# Side-chain replacements in a minibinder against MqsR

A cysteine, set in a loop between a histidine and a lysine, marks the binding site on MqsR, an mRNA interferase from Pseudomonadota. The site continues along the adjoining helix and across to a strand and its neighbouring loop. The binder is a helical protein of 92 residues.

Target sequence: MEKGTPHCKLPVVKALVEAGQVRATASAFSGARDLGIDDLDGMCAVVLALTGADFYKSMTTHADHRVWQDVYRGKTPCGDEVYLKLTVIDGVLIVSFKEL

Starting binder: NFEEEEERLAAILRRFIRRFRRLKAEQGESERVREIEELIKRILRLFIRLLEKFNEGDDSEEQERKIRRLLREIGRLLKELRRRLERLQASQ

Here is the predicted structure of the unmutated complex.
Amino acid sequence: MEKGTPHCKLPVVKALVEAGQVRATASAFSGARDLGIDDLDGMCAVVLALTGADFYKSMTTHADHRVWQDVYRGKTPCGDEVYLKLTVIDGVLIVSFKEL
Amino acid sequence: NFEEEEERLAAILRRFIRRFRRLKAEQGESERVREIEELIKRILRLFIRLLEKFNEGDDSEEQERKIRRLLREIGRLLKELRRRLERLQASQ
């Protein structure tokens, strides 16, 4: 399923990130390295720079249609476009972080 | 409406977290710092519960009362967080 509004409001996502309640998948780390970002702090900086205009879509997982993931089109400090997918599960999980 | 109030409270929390991170960086670890960290985590758990309530899709008066209680508790804890940050800063 997909929808055109964020499942978790961006200010709440940013509060979680700022409080250190954030992690990322191995896939997200791999994609970040391909974009020249080598740690979680660098990925978090991209999340913290997001605005509502960067929102692309929200979608459910195949494994659980009640779990929503929010997708943003972010930018690295160098200006590269990033497909960033995250969800809120007891904190922020960065699910995907890869070149658009 | 409830989403606007959530956004306002989240913005306040973010300002407090940034202030706390500066103070922690200047003062290092302490019992006061640890207590503030736990209070921030407690507030964040309430935001997650609020997210769950918004996503249940229940428009009943009972659900509205639960949401209002969560928002009030977040507000109350933010006032406590502000006071603790002021005391931490005064101890510099």

All structures and effects on binding described here are computed, not measured, and each outcome reflects how a structure prediction model rates the interface. Every step makes replacements in the running best and is compared with it.

## Step 1: A10V

Binder A10, in the first helix, rests against target P11 and V12. With valine here, predicted binding is greatly improved, and A10V is carried forward. Valine meets the same residues, probably filling this nonpolar patch more completely. Elsewhere, binder K41 gains contact with target Q21, while E3, E6 and R14 lose some packing.

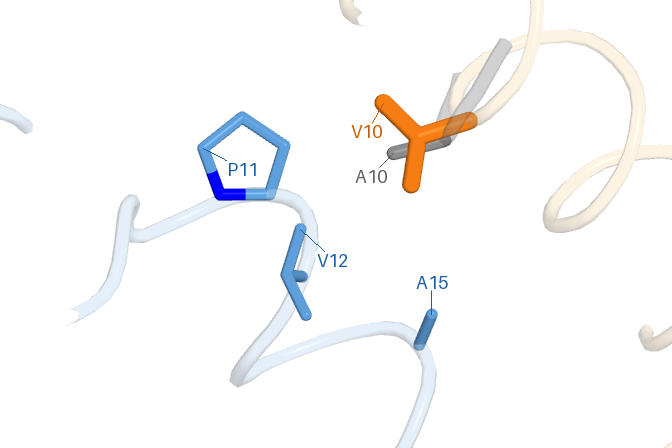
A10V beside target P11, V12 and A15, with the old side chain gray, the new one orange and the target's residues blue. Dashes in these pictures mark polar contacts in a single prediction; some don't hold up in repeat predictions, and the text doesn't count them.

## Step 2: I17S

Further along that helix, I17 lies against target A15, E18 and A19. The serine variant is far inferior by the score and is discarded. The model cannot place it reliably, plausibly because a small polar group leaves the target's alanines uncovered.

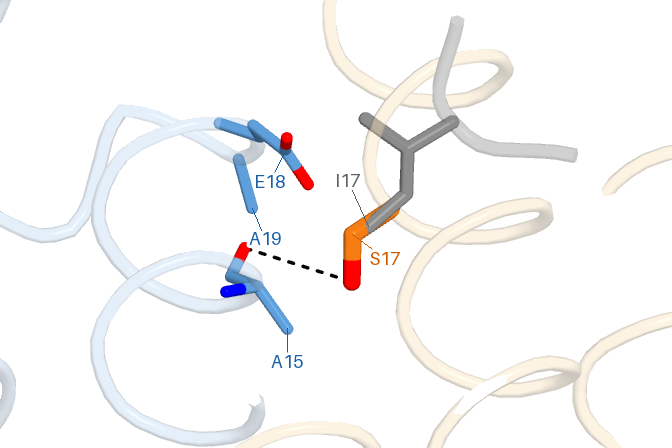
I17S with target A15, E18 and A19.

## Step 3: E7D and N55S

Binder E7 has no steady partner, while N55, in the second helix, touches and hydrogen-bonds to target H7. The pair of replacements outperforms the running best in silico and is kept. D7 forms a salt bridge with target K9, which binder E3 and E6 also engage in new ways, and S55 preserves the bond to the histidine. Better pairing with the lysine may explain the gain, although neither replacement is isolated.

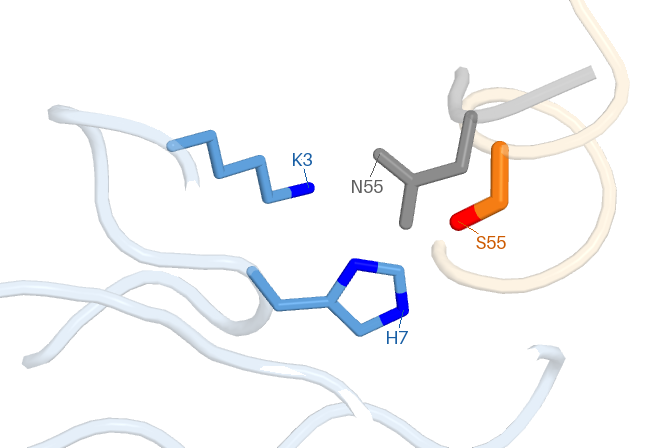
N55S near target K3 and H7.

## Step 4: R21M and E52A

Binder R21 hydrogen-bonds to the backbone of target E18, and E52 makes no lasting contact. Predicted binding is essentially unchanged, so the running best stands. Methionine leans on target A19, perhaps trading a polar contact for a comparable nonpolar one, and A52 stays unengaged.

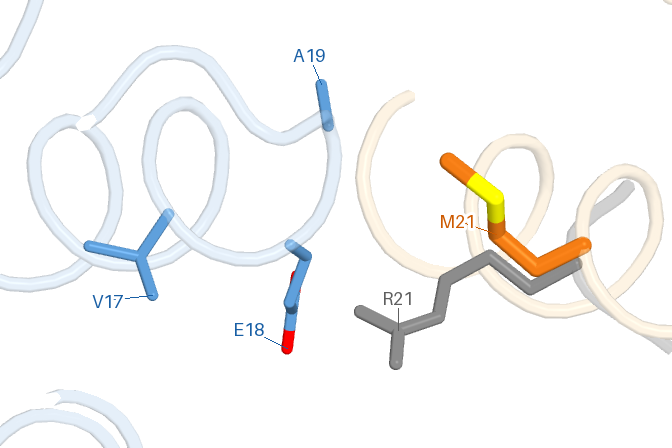
R21M alongside target V17, E18 and A19.

## Step 5: L13V

Binder L13 only grazes target A15. Valine is predicted to be tolerated but is not adopted. It makes the same marginal contact, and binder F47 loses its contact with target V12 at no evident cost.

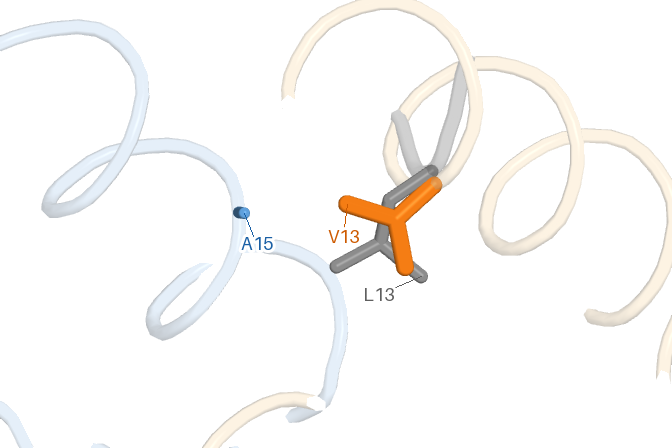
L13V next to target A15.

## Step 6: E3D, R14Y and L51M

Binder E3 contacts target K9 and bonds to its backbone. R14 lies over target K14 and A15, close to the lysine's like charge, and forms a salt bridge with target E18. L51 sits against target H7 and C8.

The variant scores about level and is not retained. D3 pairs with target K9, Y14 covers target K14, A15 and E18, and M51 extends to target V88. Added packing may offset the loss of the arginine's salt bridge and of the bond from binder S55 to target H7.

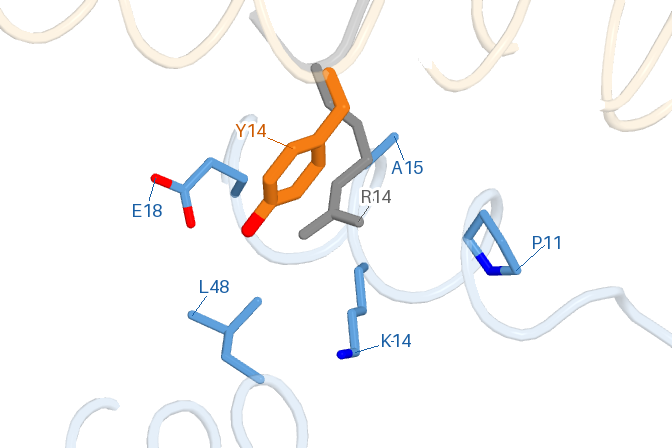
R14Y among target P11, K14, A15, E18 and L48.

## Step 7: I17F, I40F and R45H

Binder I17 covers target A15, E18 and A19, whereas I40 and R45 merely brush target A19 and D90, respectively. Together the replacements are predicted to be severely damaging and are dropped. No dependable complex emerges. Phenylalanines may crowd the surface around target A19, but no single replacement can be blamed.

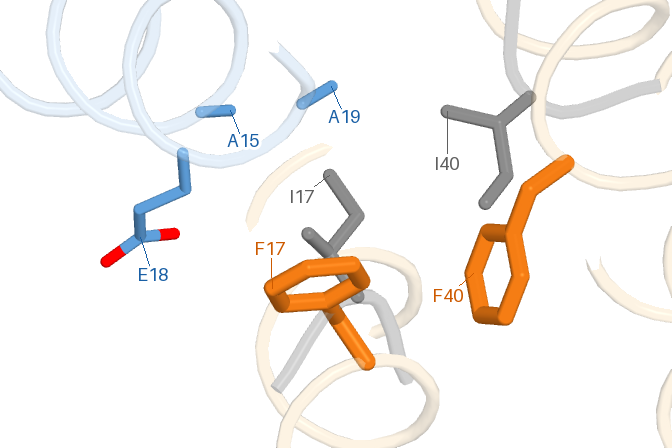
I17F and I40F near target A15, E18 and A19.

## Step 8: N1S, R21M and L51D

Binder N1 has no stable contact, R21 bonds to the backbone of target E18, and L51 touches target H7 and C8. This variant is superior by the score and becomes the running best.

D51 lies against target C8 and K9 and hydrogen-bonds to the lysine's backbone, while M21 meets target A19. Binder I48 gains target L16 and S55 reaches target K3, although D7 loses its salt bridge and E3 its backbone bond. Since S1 remains unengaged and R21M was part of a neutral pair earlier, aspartate is the likeliest contributor, though it is not tested alone.

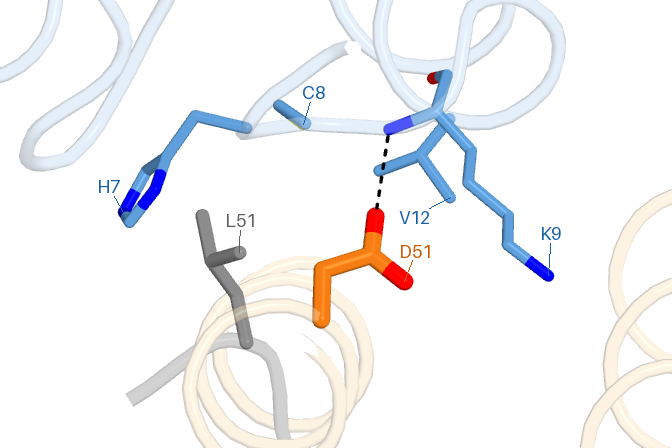
L51D with target H7, C8, K9 and V12.

## Step 9: E3A, L13F and L44V

Binder E3 forms a salt bridge with target K9, L13 skims target A15, and L44 sits on target A15 and L16. Predicted binding is sharply reduced, and the variant is rejected. A3 loses the lysine, F13 presses on target A15, and V44 touches target V12 and L16. Binder I48 also leaves target L16 and D90, suggesting that a larger residue at 13 and a smaller one at 44 disturb how the helices sit.

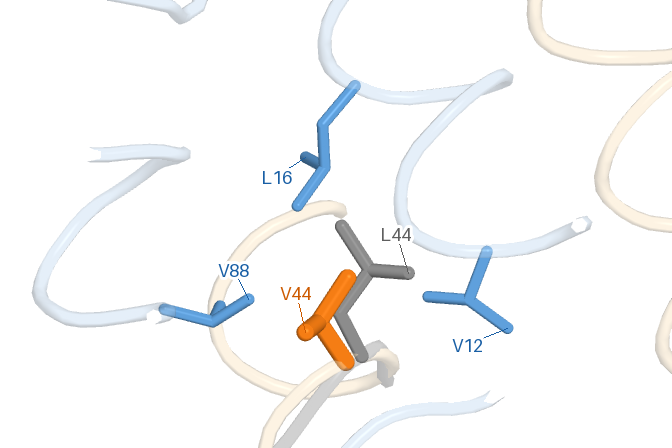
L44V with target V12, L16 and V88, the old binder laid onto the new pose.

## Step 10: E6D and S55G

Binder E6 pairs with target K9, and S55 hydrogen-bonds to target K3 and H7. The variant underperforms in silico and is set aside. D6 keeps the salt bridge, but G55 has no steady contact. Losing the hydroxyl, and placing flexible glycine in a helix, is the more likely cause.

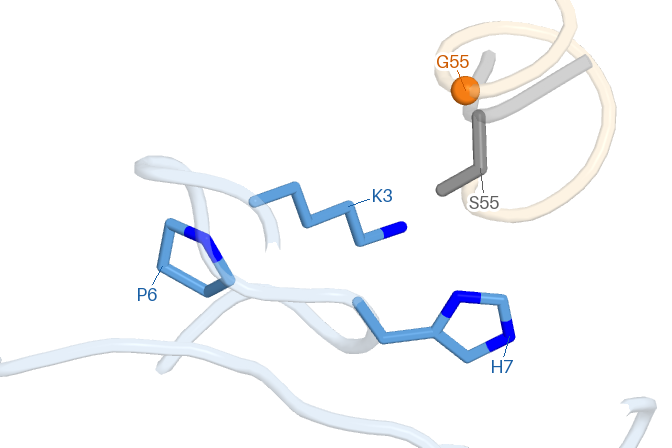
S55G beside target K3, P6 and H7.

## Step 11: M21F, L44V and I48V

Binder M21 contacts target A19, L44 covers target A15 and L16, and I48 spans target L16, V88 and D90. By the score, the result is far inferior, and it is not kept. Its placement is uncertain. Shortening neighbouring side chains may hollow out the nonpolar interface, although the added ring could also contribute.

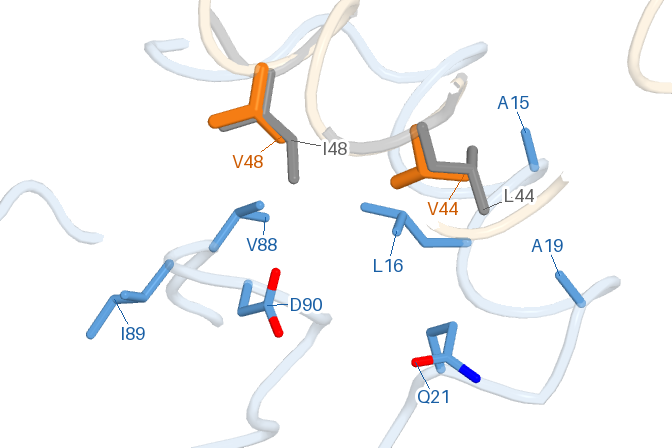
I48V and L44V near target A15, L16, V88 and D90, the variant laid onto the earlier design's pose.

## Step 12: E52D

Binder E52 makes only glancing contact with target H7. Aspartate leaves predicted binding about the same, so E52 stays. D52 hydrogen-bonds to the histidine and binder D7 regains target K9, but these contacts bring no clear benefit.

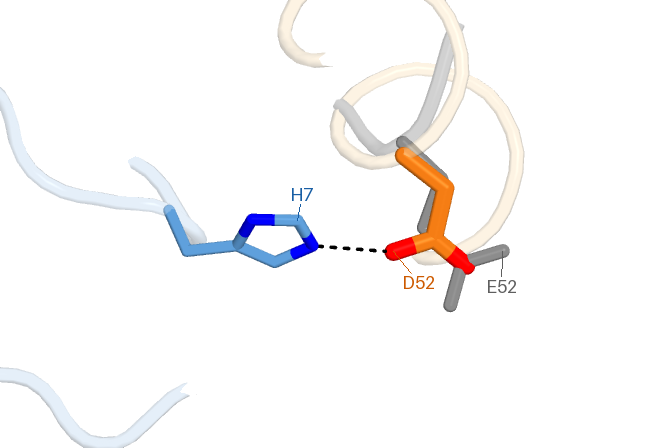
E52D next to target H7.

## Step 13: E3H and E52A

Binder E3 pairs with target K9, while E52 hardly reaches target H7. The replacements are predicted to be tolerated, with no change to the running best. H3 hydrogen-bonds to the lysine and A52 remains peripheral. Binder D7 again forms a salt bridge with target K9, possibly compensating for the lost acid.

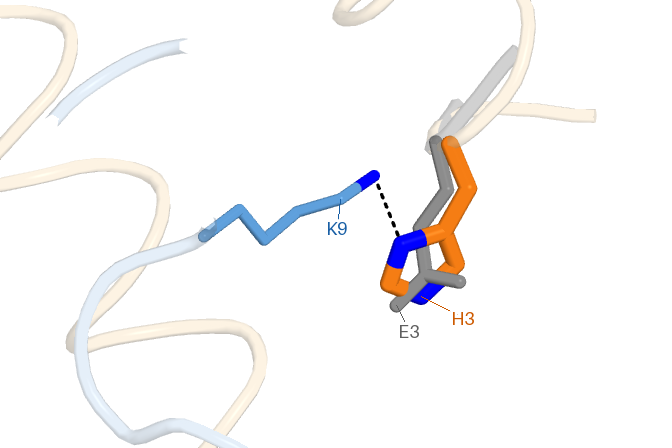
E3H beside target K9.

## Step 14: R14E

Binder R14 lies across target K14 and A15 and pairs with target E18. Charge reversal is predicted to be highly damaging and is discarded. The model finds no convincing arrangement. Because tyrosine was accommodated in step 6, repulsion from target E18 or poorer packing seems a better explanation than the missing salt bridge alone.

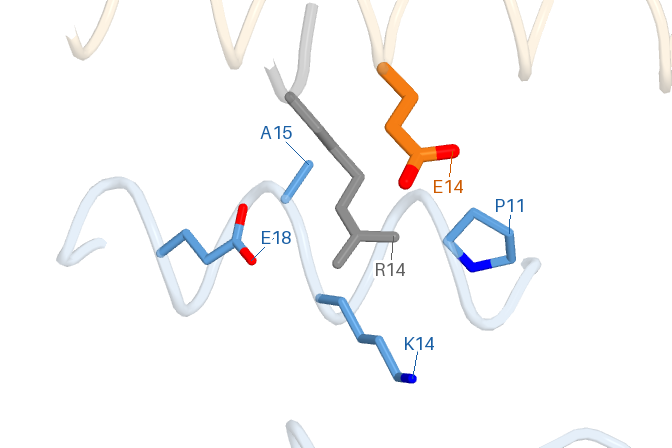
R14E among target P11, K14, A15 and E18.

## Step 15: I40F and D51Y

Binder I40 scarcely meets target A19, while D51 touches target C8 and bonds to the backbone of target K9. The variant underperforms badly in silico and goes no further. It has no reliable pose. Tyrosine probably forfeits the backbone bond, but I40F, also present in step 7, could account for the loss.

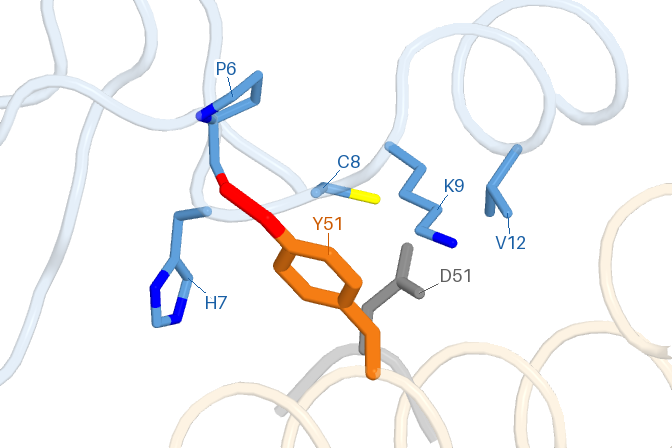
D51Y with target P6, H7, C8, K9 and V12.

## Step 16: D51F, S55N and R68K

Binder D51 engages target C8 and K9, S55 bonds to target K3 and H7, and R68, in the third helix, has no regular partner. Predicted binding is reduced, so the running best holds. F51 rests on target H7, C8 and V88, N55 bonds to the histidine's backbone, and K68 stays unengaged. The new packing apparently cannot replace the hydrogen bonds to target K9 and K3.

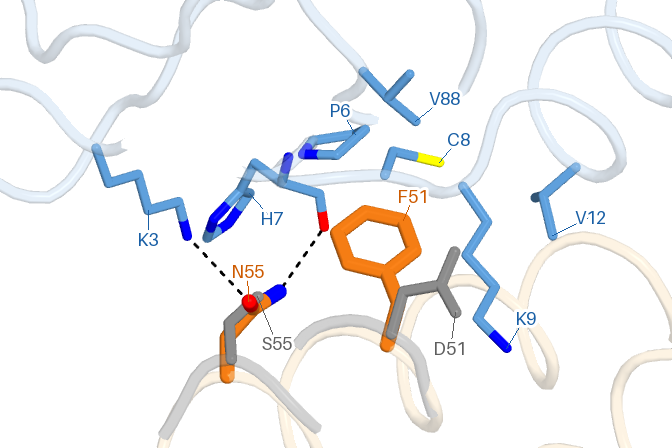
D51F and S55N near target K3, H7, C8, K9 and V88.

## The overall best design

The best design comes from step 8 and carries N1S, E7D, A10V, R21M, L51D and N55S. It is far superior to the start by the score, with a confidently modelled interface.

Final binder: SFEEEEDRLVAILRRFIRRFMRLKAEQGESERVREIEELIKRILRLFIRLDEKFSEGDDSEEQERKIRRLLREIGRLLKELRRRLERLQASQ

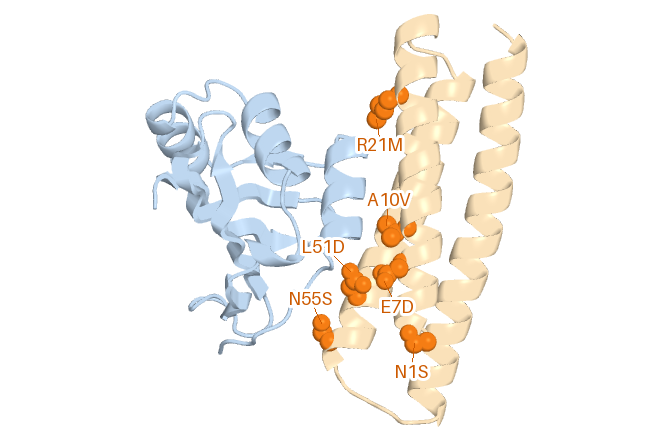
The final complex, with the target pale blue, the binder pale orange and side chains that differ from the start as orange spheres.

## What MqsR asks of a binder

The predictions favor nonpolar side chains of moderate size against the target helix: valine at binder position 10 over target P11 and V12, and isoleucine at 17 over target A15 and A19. These have the clearest support. Combined replacements also argue for keeping binder L44 and I48 against target L16.

At the target's cysteine loop, the predictions favor short polar residues, with aspartate at binder position 51, serine at 55 and acidic neighbours near target K9. Binder position 14 suits arginine, or possibly tyrosine, while 3 and 52 appear permissive.

The clearest replacements to avoid are serine at binder position 17 and glutamate at 14. Less certainly, because they appear only in combinations, the predictions disfavor rings at 13, 17, 21, 40 and 51, valine at 44 and 48, and glycine at 55.